# Reading antibody changes against a VOC domain protein

The target is a VOC domain-containing protein, and the sequence shown may be just one domain of it. Its site spans strands, loops and a short helical stretch, with both charged and nonpolar side chains.

Target sequence: MSVRRVVPDLQSDALEENRTFYGLLGFEEVMNLGWVMTLASPANPTAQLTFMTHDKTAPVTPDMSIEVDDVDTVHAALLAAGAEIVRPLRDEEWGVRRFFVKDPNDRVVNVLSHRAPPREAVNEATNEAKNEVDES

Starting antibody Fv: VH: EVQLVESGGGLVQPGGSLRLSCAASGLTLSINYMSWVRQAPGKGLEWVSVFLFDGRTYNADSVKGRFTISRDNSKNTLYLQMNSLRAEDTAVYYCARDIGEYLFDVWGQGTTVTVSS VL: DIQMTQSPSSLSASVGDRVTITCRASQSISKYLNWYQQKPGKAPKLLIYAASYLLSGVPSRFSGSGSGTDFTLTISSLQPEDFAIYYCQETYSYYPGWTFGPGTKVDIK

Structure prediction before any mutation:
Amino acid sequence: MSVRRVVPDLQSDALEENRTFYGLLGFEEVMNLGWVMTLASPANPTAQLTFMTHDKTAPVTPDMSIEVDDVDTVHAALLAAGAEIVRPLRDEEWGVRRFFVKDPNDRVVNVLSHRAPPREAVNEATNEAKNEVDES
Amino acid sequence: EVQLVESGGGLVQPGGSLRLSCAASGLTLSINYMSWVRQAPGKGLEWVSVFLFDGRTYNADSVKGRFTISRDNSKNTLYLQMNSLRAEDTAVYYCARDIGEYLFDVWGQGTTVTVSS
Amino acid sequence: DIQMTQSPSSLSASVGDRVTITCRASQSISKYLNWYQQKPGKAPKLLIYAASYLLSGVPSRFSGSGSGTDFTLTISSLQPEDFAIYYCQETYSYYPGWTFGPGTKVDIK
Repeated sequence: MSVRRVVPDLQSDALEENRTFYGLLGFEEVMNLGWVMTLASPANPTAQLTFMTHDKTAPVTPDMSIEVDDVDTVHAALLAAGAEIVRPLRDEEWGVRRFFVKDPNDRVVNVLSHRAPPREAVNEATNEAKNEVDES
Repeated sequence: EVQLVESGGGLVQPGGSLRLSCAASGLTLSINYMSWVRQAPGKGLEWVSVFLFDGRTYNADSVKGRFTISRDNSKNTLYLQMNSLRAEDTAVYYCARDIGEYLFDVWGQGTTVTVSS
Repeated sequence: DIQMTQSPSSLSASVGDRVTITCRASQSISKYLNWYQQKPGKAPKLLIYAASYLLSGVPSRFSGSGSGTDFTLTISSLQPEDFAIYYCQETYSYYPGWTFGPGTKVDIK
């Protein structure tokens, strides 16, 4: 179980100004939806910053995002430790699986993994096609 | 500005191979998620393959085992190696930046692959 | 798998008309639906994500609405540059990948 990256999620109503400022530090924009913007370093791609507006219609606004190898294992460990889950573990529309949890200082932490089709799920679908007679 | 330019398409027989290229300018491939998305003649769009910035790749089931996405950071170029081509692989192939693995905000103009027996 | 349908398959309209296009999913996809515009010989262009949020730089005459199974794209006053094919895309599924609708062609009358 390992952390792959940590991304601060910073509130801002000055997204373009932040793009320019952090551009001078060597960041490049990799996502911008108008209310949220992510910058990344070409020299070190895991060095990222996300900026979000104060727009009340914006989606969920965590304080930081942490990508881990296995979000299900981390979720189970945090539940066993009594951590407060504030958004349930689920698959998201952009191909990540995540949950939100409060840290000891009430920060909202977005814990996520990128998902791939499990190799066994693909094999299971192939095996079901071979055994279709009884699935009718 | 930001441009993605695909090349390498053409006419090929079933069972044949092609390698598509996508040259990027105005963005750095090593920090972006990149996908191949295809469009068969008169049909809608179908996602094919993705290259995550950290080197992980995923393929759609329809091409798994036959297609391989790859990246050359020194040339800022994305590739799609297509093997064991079938008639149903006939399409325009686009490379696209994925800003959330499902949201394709920058597209190339496409390269046409025709698989004909 | 989730099946996406769009209606109408095509329509003809005049500049200034209000145009409404619908997209229907075979099961609930919550608000996980995007809209793209594709002009002849060009790549698709993302217009709307999460059913109703306009991408920066998209004209305000475009709007999206819906949740669950029924979604609409509306162009409040059609402009000459809006004649295109419009595709919806569900992003609820990650298997077998992301599904696009069959498209709605908007032609000049």

All structures and outcomes here are computed, and none has been tested by experiment. Numbering runs sequentially along each chain, without a standard antibody scheme. Each design is compared with the parent, the best design up to that point, and its changes carry forward only if it becomes the new parent.

## 1. Light-chain Y92->W

What does a larger ring do at light-chain Y92, a CDR-L3 residue with no steady target contact?

The design ranks level with the parent. The pose shifts, the tryptophan forms a backbone hydrogen bond with target R115, and heavy-chain Y102 bonds to that residue's backbone. These additions bring no net predicted gain.

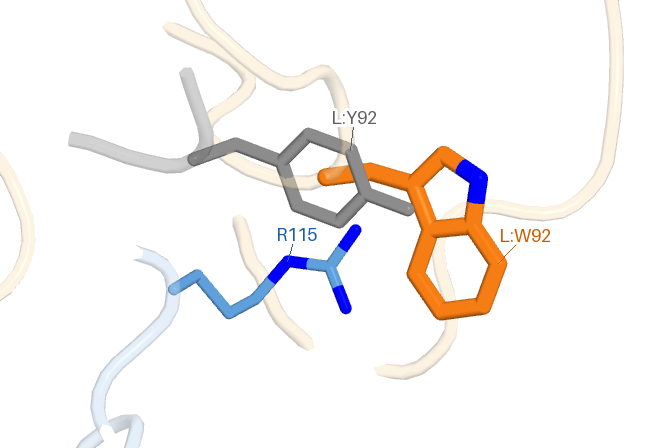
Light-chain Y92->W beside target R115, with the old side chain in gray, the new one in orange and target residues in blue. Here and below, any dashes link polar atoms that lie close in one sampled model; a bond that most other predictions lack is treated as absent in the text.

## 2. Light-chain Y53->H

Light-chain Y53, in CDR-L2, has no lasting contact with the target. How does histidine compare?

Predicted affinity is essentially unchanged. Histidine finds no steady partner either, which suggests that the interface depends little on this position.

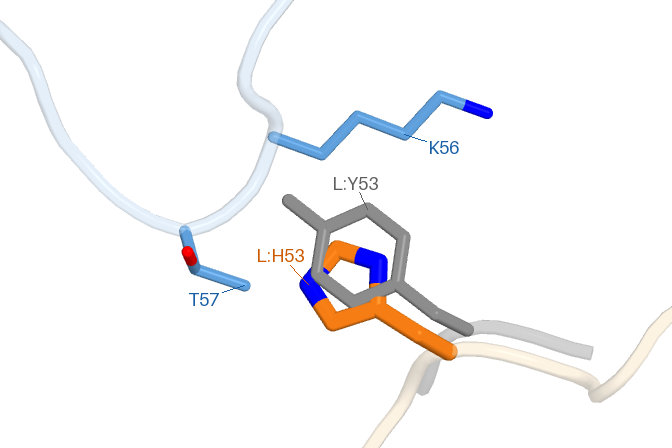
Light-chain Y53->H with target K56 and T57.

## 3. Heavy-chain L52->H/R97->M and light-chain Y95->F

Heavy-chain L52 has no steady contact, heavy-chain R97 grazes target E29 and V30, and light-chain Y95 rests on target P117. What happens when all three change?

Predicted affinity falls sharply, and no reliable binding arrangement emerges. The design adds a polar ring, removes a charge and deletes a hydroxyl all at once, so no single change can be blamed.

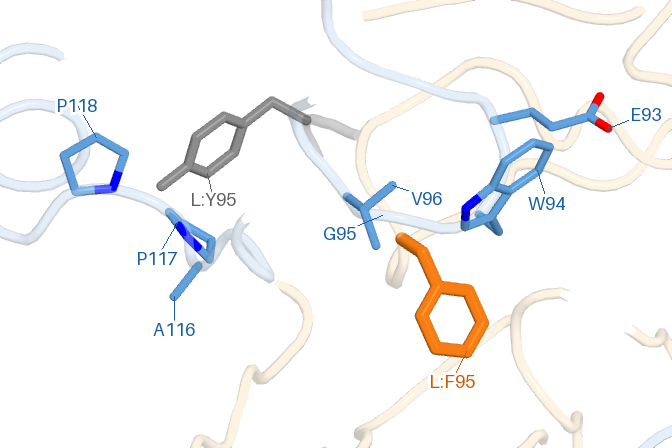
Light-chain Y95->F, laid onto the parent's pose, near target E93 to V96 and A116 to P118.

## 4. Heavy-chain L27->Y

Heavy-chain L27, in CDR-H1, only brushes target E28. What follows from putting tyrosine there?

The design ranks far lower, and its position on the target becomes uncertain. So faint a contact does not explain this. The leucine may support the loop that presents heavy-chain T28 and I31 to the target.

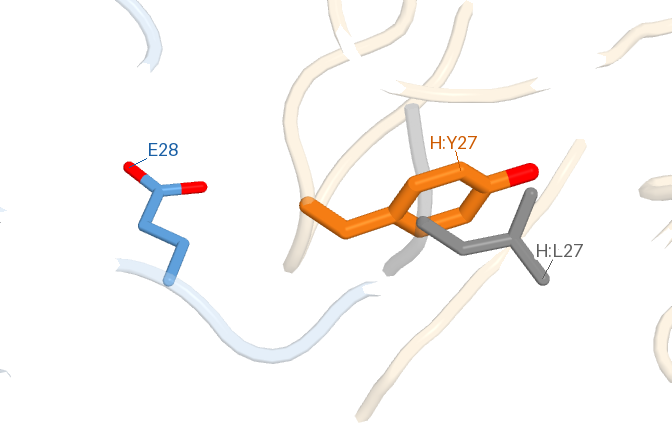
Heavy-chain L27->Y beside target E28.

## 5. Heavy-chain I99->V

Heavy-chain I99, in CDR-H3, lies against target M31. What is the effect of one carbon fewer?

The change is predicted to be harmful. Valine still reaches target M31, but the pose shifts. The shorter side chain probably fills this nonpolar contact less snugly.

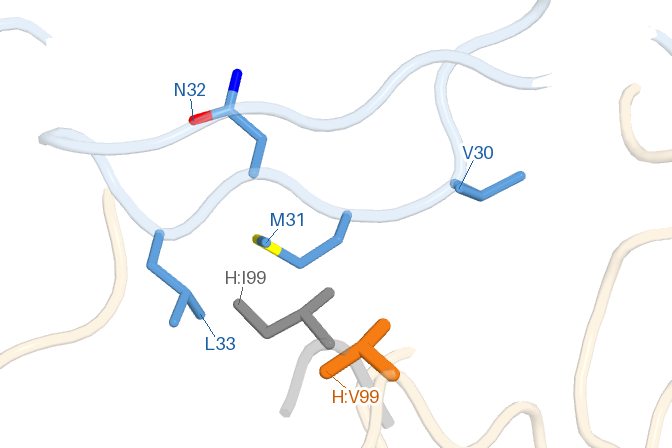
Heavy-chain I99->V with target V30, M31, N32 and L33.

## 6. Light-chain Y53->W

How does tryptophan fare in place of light-chain Y53, which makes no steady contact?

It is predicted to be harmless, with no clear benefit. The larger ring reaches target T57 in a shifted pose. With histidine also neutral, this looks like a tolerant position at the rim.

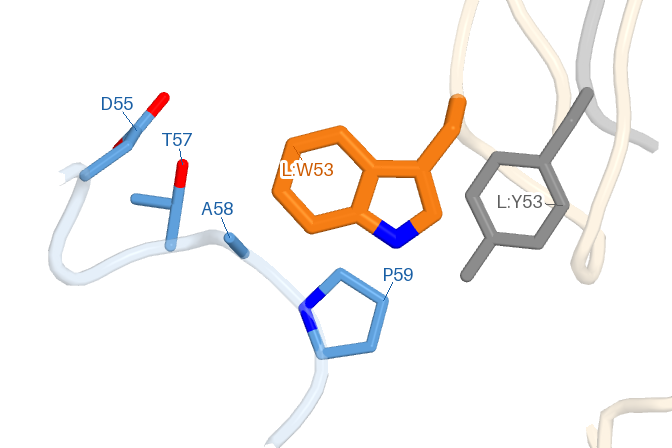
Light-chain Y53->W with target D55, T57, A58 and P59.

## 7. Heavy-chain I31->Y

Heavy-chain I31, in CDR-H1, nestles among target E28, V30, A40, P42 and P45. How does tyrosine suit this spot?

The change is expected to reduce affinity greatly, and the complex cannot be modelled with confidence. This mostly nonpolar hollow probably fits a compact branched side chain and lacks room for a long ring with a polar tip.

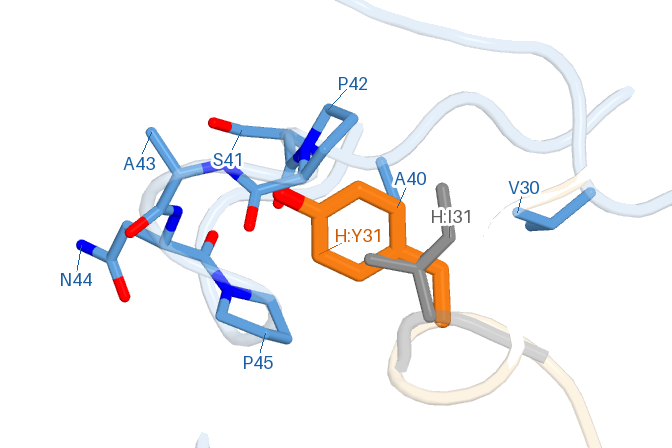
Heavy-chain I31->Y, laid onto the parent's pose, near target V30 and A40 to P45.

## 8. Heavy-chain I99->Y

What does an aromatic ring do where heavy-chain I99 meets target M31?

Predicted affinity falls steeply, leaving no dependable pose. Valine and tyrosine both trail isoleucine, which suggests a close size requirement, with added bulk the more costly departure.

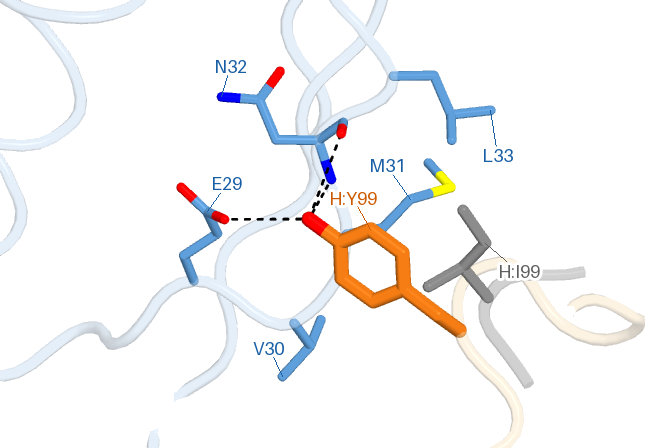
Heavy-chain I99->Y with target E29 to L33.

## 9. Heavy-chain F53->W/E101->R and light-chain Y32->G

Heavy-chain F53 contacts target P45. Heavy-chain E101 lies against target G95 and H114 and hydrogen-bonds to the histidine, while light-chain Y32 leans on target E93. How do a bigger ring, a charge reversal and a deleted side chain combine?

The design ranks higher and becomes the parent. In a shifted pose, heavy-chain W53 covers target R5, P45 and T46, heavy-chain R101 lies on target W94, and light-chain G32 hardly reaches target E93. Broader ring contact, arginine against an aromatic surface and freed space could each help, but their shares cannot be separated.

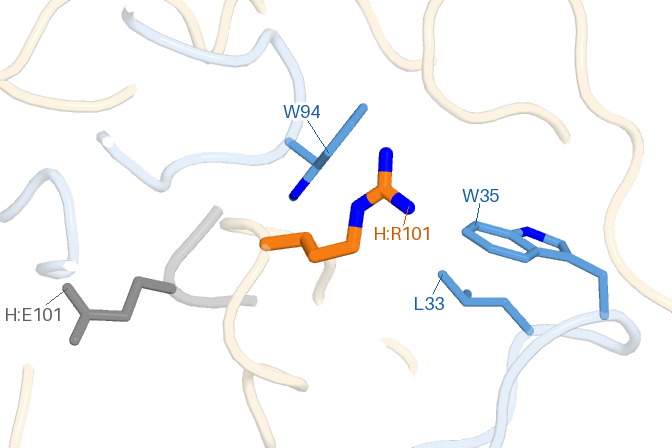
Heavy-chain E101->R, with the old binder laid onto the new pose, near target L33, W35 and W94.

## 10. Light-chain Y92->W

Light-chain Y92 still lacks a steady contact. What does tryptophan do in this parent?

Predicted affinity rises, and this design becomes the parent. The pose moves, and the tryptophan makes its backbone hydrogen bond with target R115 while also packing against target D91 and E93. The same change is neutral in design 1, so context matters. Removing the light-chain Y32 ring may have opened room, though that is not tested alone.

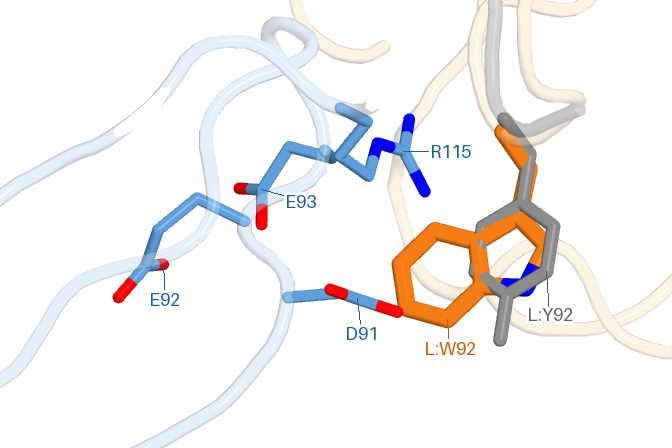
Light-chain Y92->W with target D91, E92, E93 and R115.

## 11. Light-chain W98->Y

Light-chain W98, in CDR-L3, has no steady hold on the target. How does a smaller ring fare?

The design ranks lower. Tyrosine makes no steady contact either, yet the pose shifts. Target contacts offer no explanation, but the tryptophan may brace the loop or the pairing of the two chains.

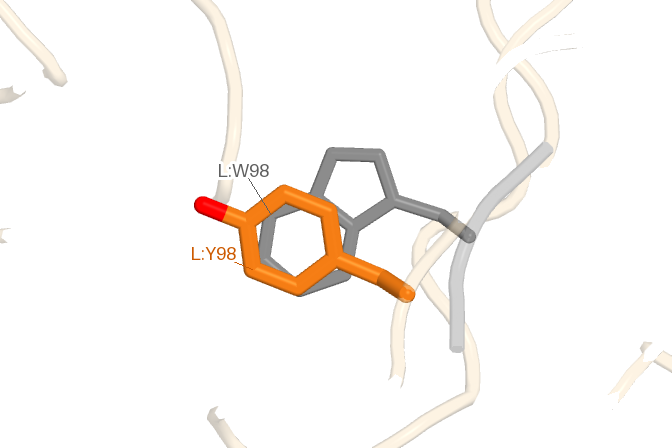
Light-chain W98->Y, with no target residue close enough to be drawn.

## 12. Heavy-chain R97->Y

Heavy-chain R97, at the base of CDR-H3, just skims target E29 and V30. What comes of trading it for tyrosine?

The change is predicted to be very harmful, and no trustworthy pose results. Design 3, which has methionine here among other changes, fares similarly. Arginine may shape the loop or complement the nearby acidic target residues.

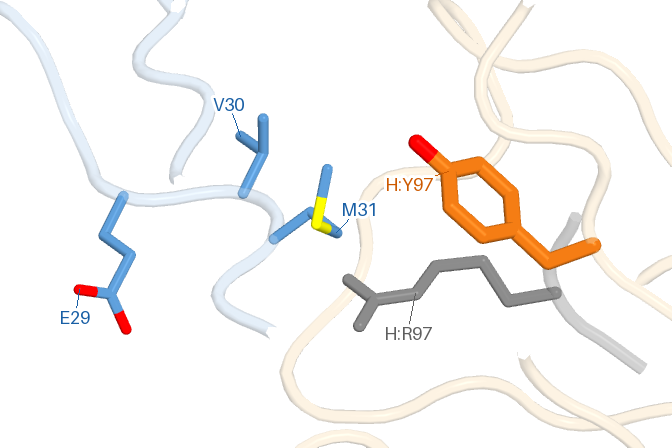
Heavy-chain R97->Y with target E29, V30 and M31.

## 13. Heavy-chain R101->D

In this parent, heavy-chain R101 sits against target G95 and H114. What does a short acidic side chain do there?

It is expected to reduce affinity. Aspartate contacts target W94 and G95, but heavy-chain Y33 loses its packing and hydrogen bond with target H114, and light-chain T91 loses its bond to the backbone of target E93. Arginine's length or its charge may suit this stretch, which adjoins target D91, E92 and E93.

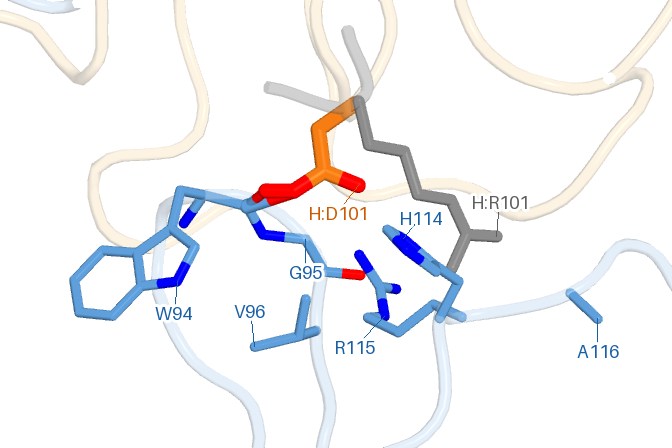
Heavy-chain R101->D with target W94 to V96 and H114 to A116.

## 14. Light-chain S52->K

Light-chain S52, in CDR-L2, makes no steady target contact. How does a positive charge register?

The ranking hardly moves. Lysine also finds no partner, probably because it is too far from the target to matter.

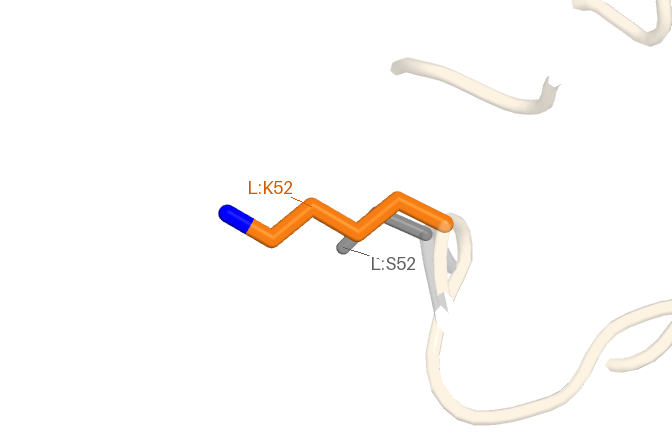
Light-chain S52->K, with no target residue close enough to be drawn.

## 15. Heavy-chain Y102->L

Heavy-chain Y102, in CDR-H3, presses on target G95. What happens with leucine?

The change is expected to enhance affinity, and the design becomes the parent. Leucine has no steady target contact, but the pose adjusts. Light-chain S30 gains a hydrogen bond to target E93, light-chain W92 reaches target E92, and light-chain Y94 settles on target G95.

Light-chain T91 gives up a backbone bond with target R115, and light-chain Y94 leaves target A116. The benefit seems indirect, as though removing the ring lets the light chain seat better.

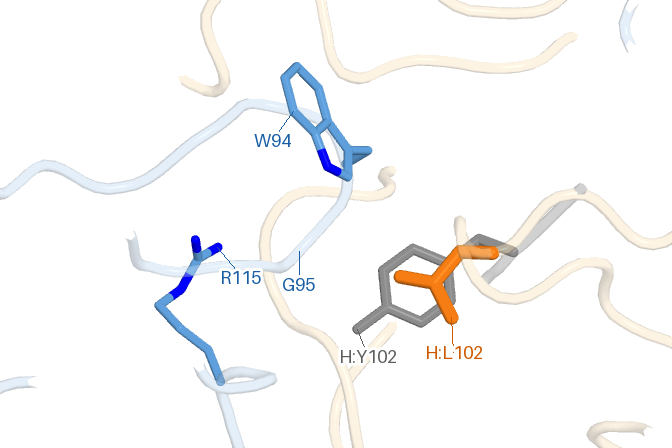
Heavy-chain Y102->L with target W94, G95 and R115.

## 16. Heavy-chain W53->S and light-chain K31->L/Y94->S

Heavy-chain W53 now spans target R4, R5, P45 and T46 and hydrogen-bonds to target E67. Light-chain K31 has a backbone hydrogen bond with target E93. Light-chain Y94 lies on target G95 and H114 and pairs its backbone with that of target R115. What do two serines and a leucine do here?

The design ranks much lower. In the altered pose, heavy-chain S53 has no steady contact, light-chain L31 only grazes target E93, and light-chain S94 touches target P118. Heavy-chain Y33 loses its hydrogen bond to target R5, and heavy-chain R56 its salt bridge with target E67, although heavy-chain D54 escapes that glutamate's like charge. Losing two broad rings is a plausible cause, but no change is isolated.

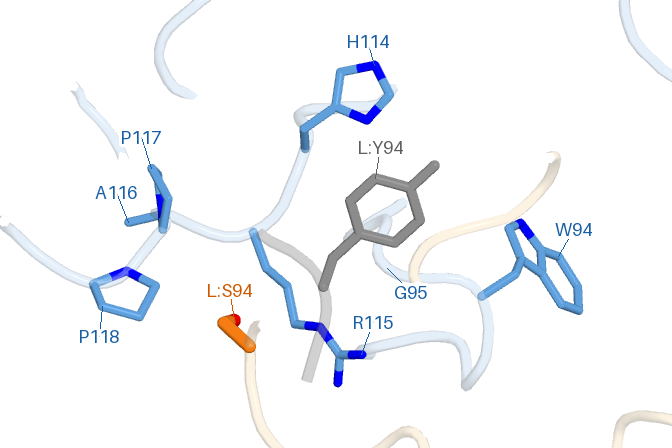
Light-chain Y94->S with target W94, G95 and H114 to P118.

## 17. Heavy-chain L103->K and light-chain Y94->F/Y95->F

Heavy-chain L103 rests on target L33. Light-chain Y94 contacts target G95, H114 and R115, while light-chain Y95 brushes target R115, A116 and P117. What is the result of adding a charge and removing two hydroxyls?

Predicted affinity falls a long way. The pose shifts, heavy-chain K103 scarcely meets target L33, light-chain F94 moves onto target P117, and light-chain F95 only skims that proline. Heavy-chain Y33 and W53 lose target R5, and light-chain S30 loses its bond to target E93. Lysine probably suits a leucine partner poorly, but the missing hydroxyls may matter too.

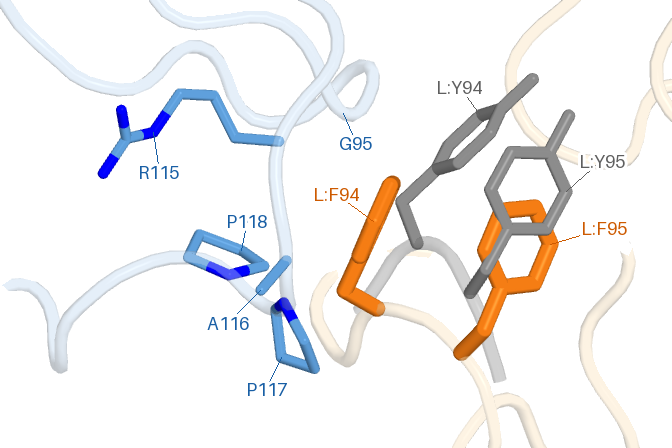
Light-chain Y94->F/Y95->F, with the old binder laid onto the new pose, near target G95 and R115 to P118.

## What this target wants from a binder

Design 15 is the best overall and ranks far above the start, with a confidently predicted interface. It carries heavy-chain F53->W/E101->R/Y102->L and light-chain Y32->G/Y92->W.

Final sequence: VH: EVQLVESGGGLVQPGGSLRLSCAASGLTLSINYMSWVRQAPGKGLEWVSVFLWDGRTYNADSVKGRFTISRDNSKNTLYLQMNSLRAEDTAVYYCARDIGRLLFDVWGQGTTVTVSS VL: DIQMTQSPSSLSASVGDRVTITCRASQSISKGLNWYQQKPGKAPKLLIYAASYLLSGVPSRFSGSGSGTDFTLTISSLQPEDFAIYYCQETWSYYPGWTFGPGTKVDIK

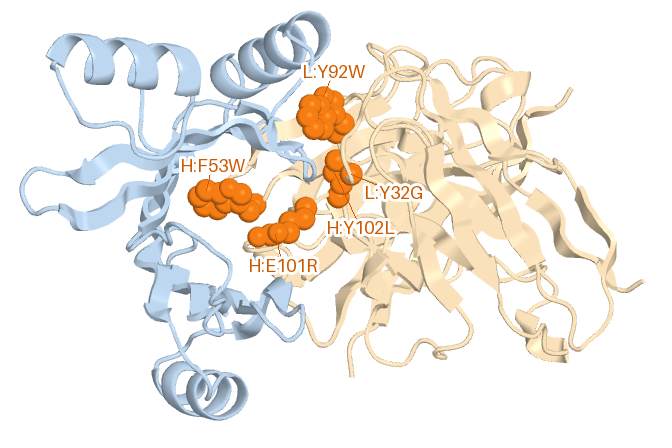
The final complex, with the target in pale blue, the binder in pale orange and side chains that differ from the start as orange spheres.

The predictions favor closely fitted aliphatic side chains on the nonpolar patches: heavy-chain I31 among target V30, A40, P42 and P45, and heavy-chain I99 on target M31 and L33. Heavy-chain L103 also covers target L33.

Broad rings carry other parts of the modelled interface. Light-chain W92 lies along target D91 to E93 and R115, light-chain Y94 against target G95 and H114, and heavy-chain W53 across target R4, R5, P45 and T46. The evidence is firmest for light-chain W92, since the other two are changed only in combinations.

The predictions also favor arginine over aspartate at heavy-chain 101, near target W94, and leucine over tyrosine at heavy-chain 102. Hydrogen bonds from heavy-chain T28 to target E28, heavy-chain Y33 to target R5 and H114, and light-chain S30 to target E93 accompany this packing, though those binder residues are never varied.

The predictions argue against tyrosine at heavy-chain 27, 31, 97 and 99, and against shrinking heavy-chain I99 or light-chain W98. Light-chain 52 and 53 tolerate the changes tried without gain. Having little target contact does not make a residue free to change, and a change that is neutral in one parent can be predicted to help in another.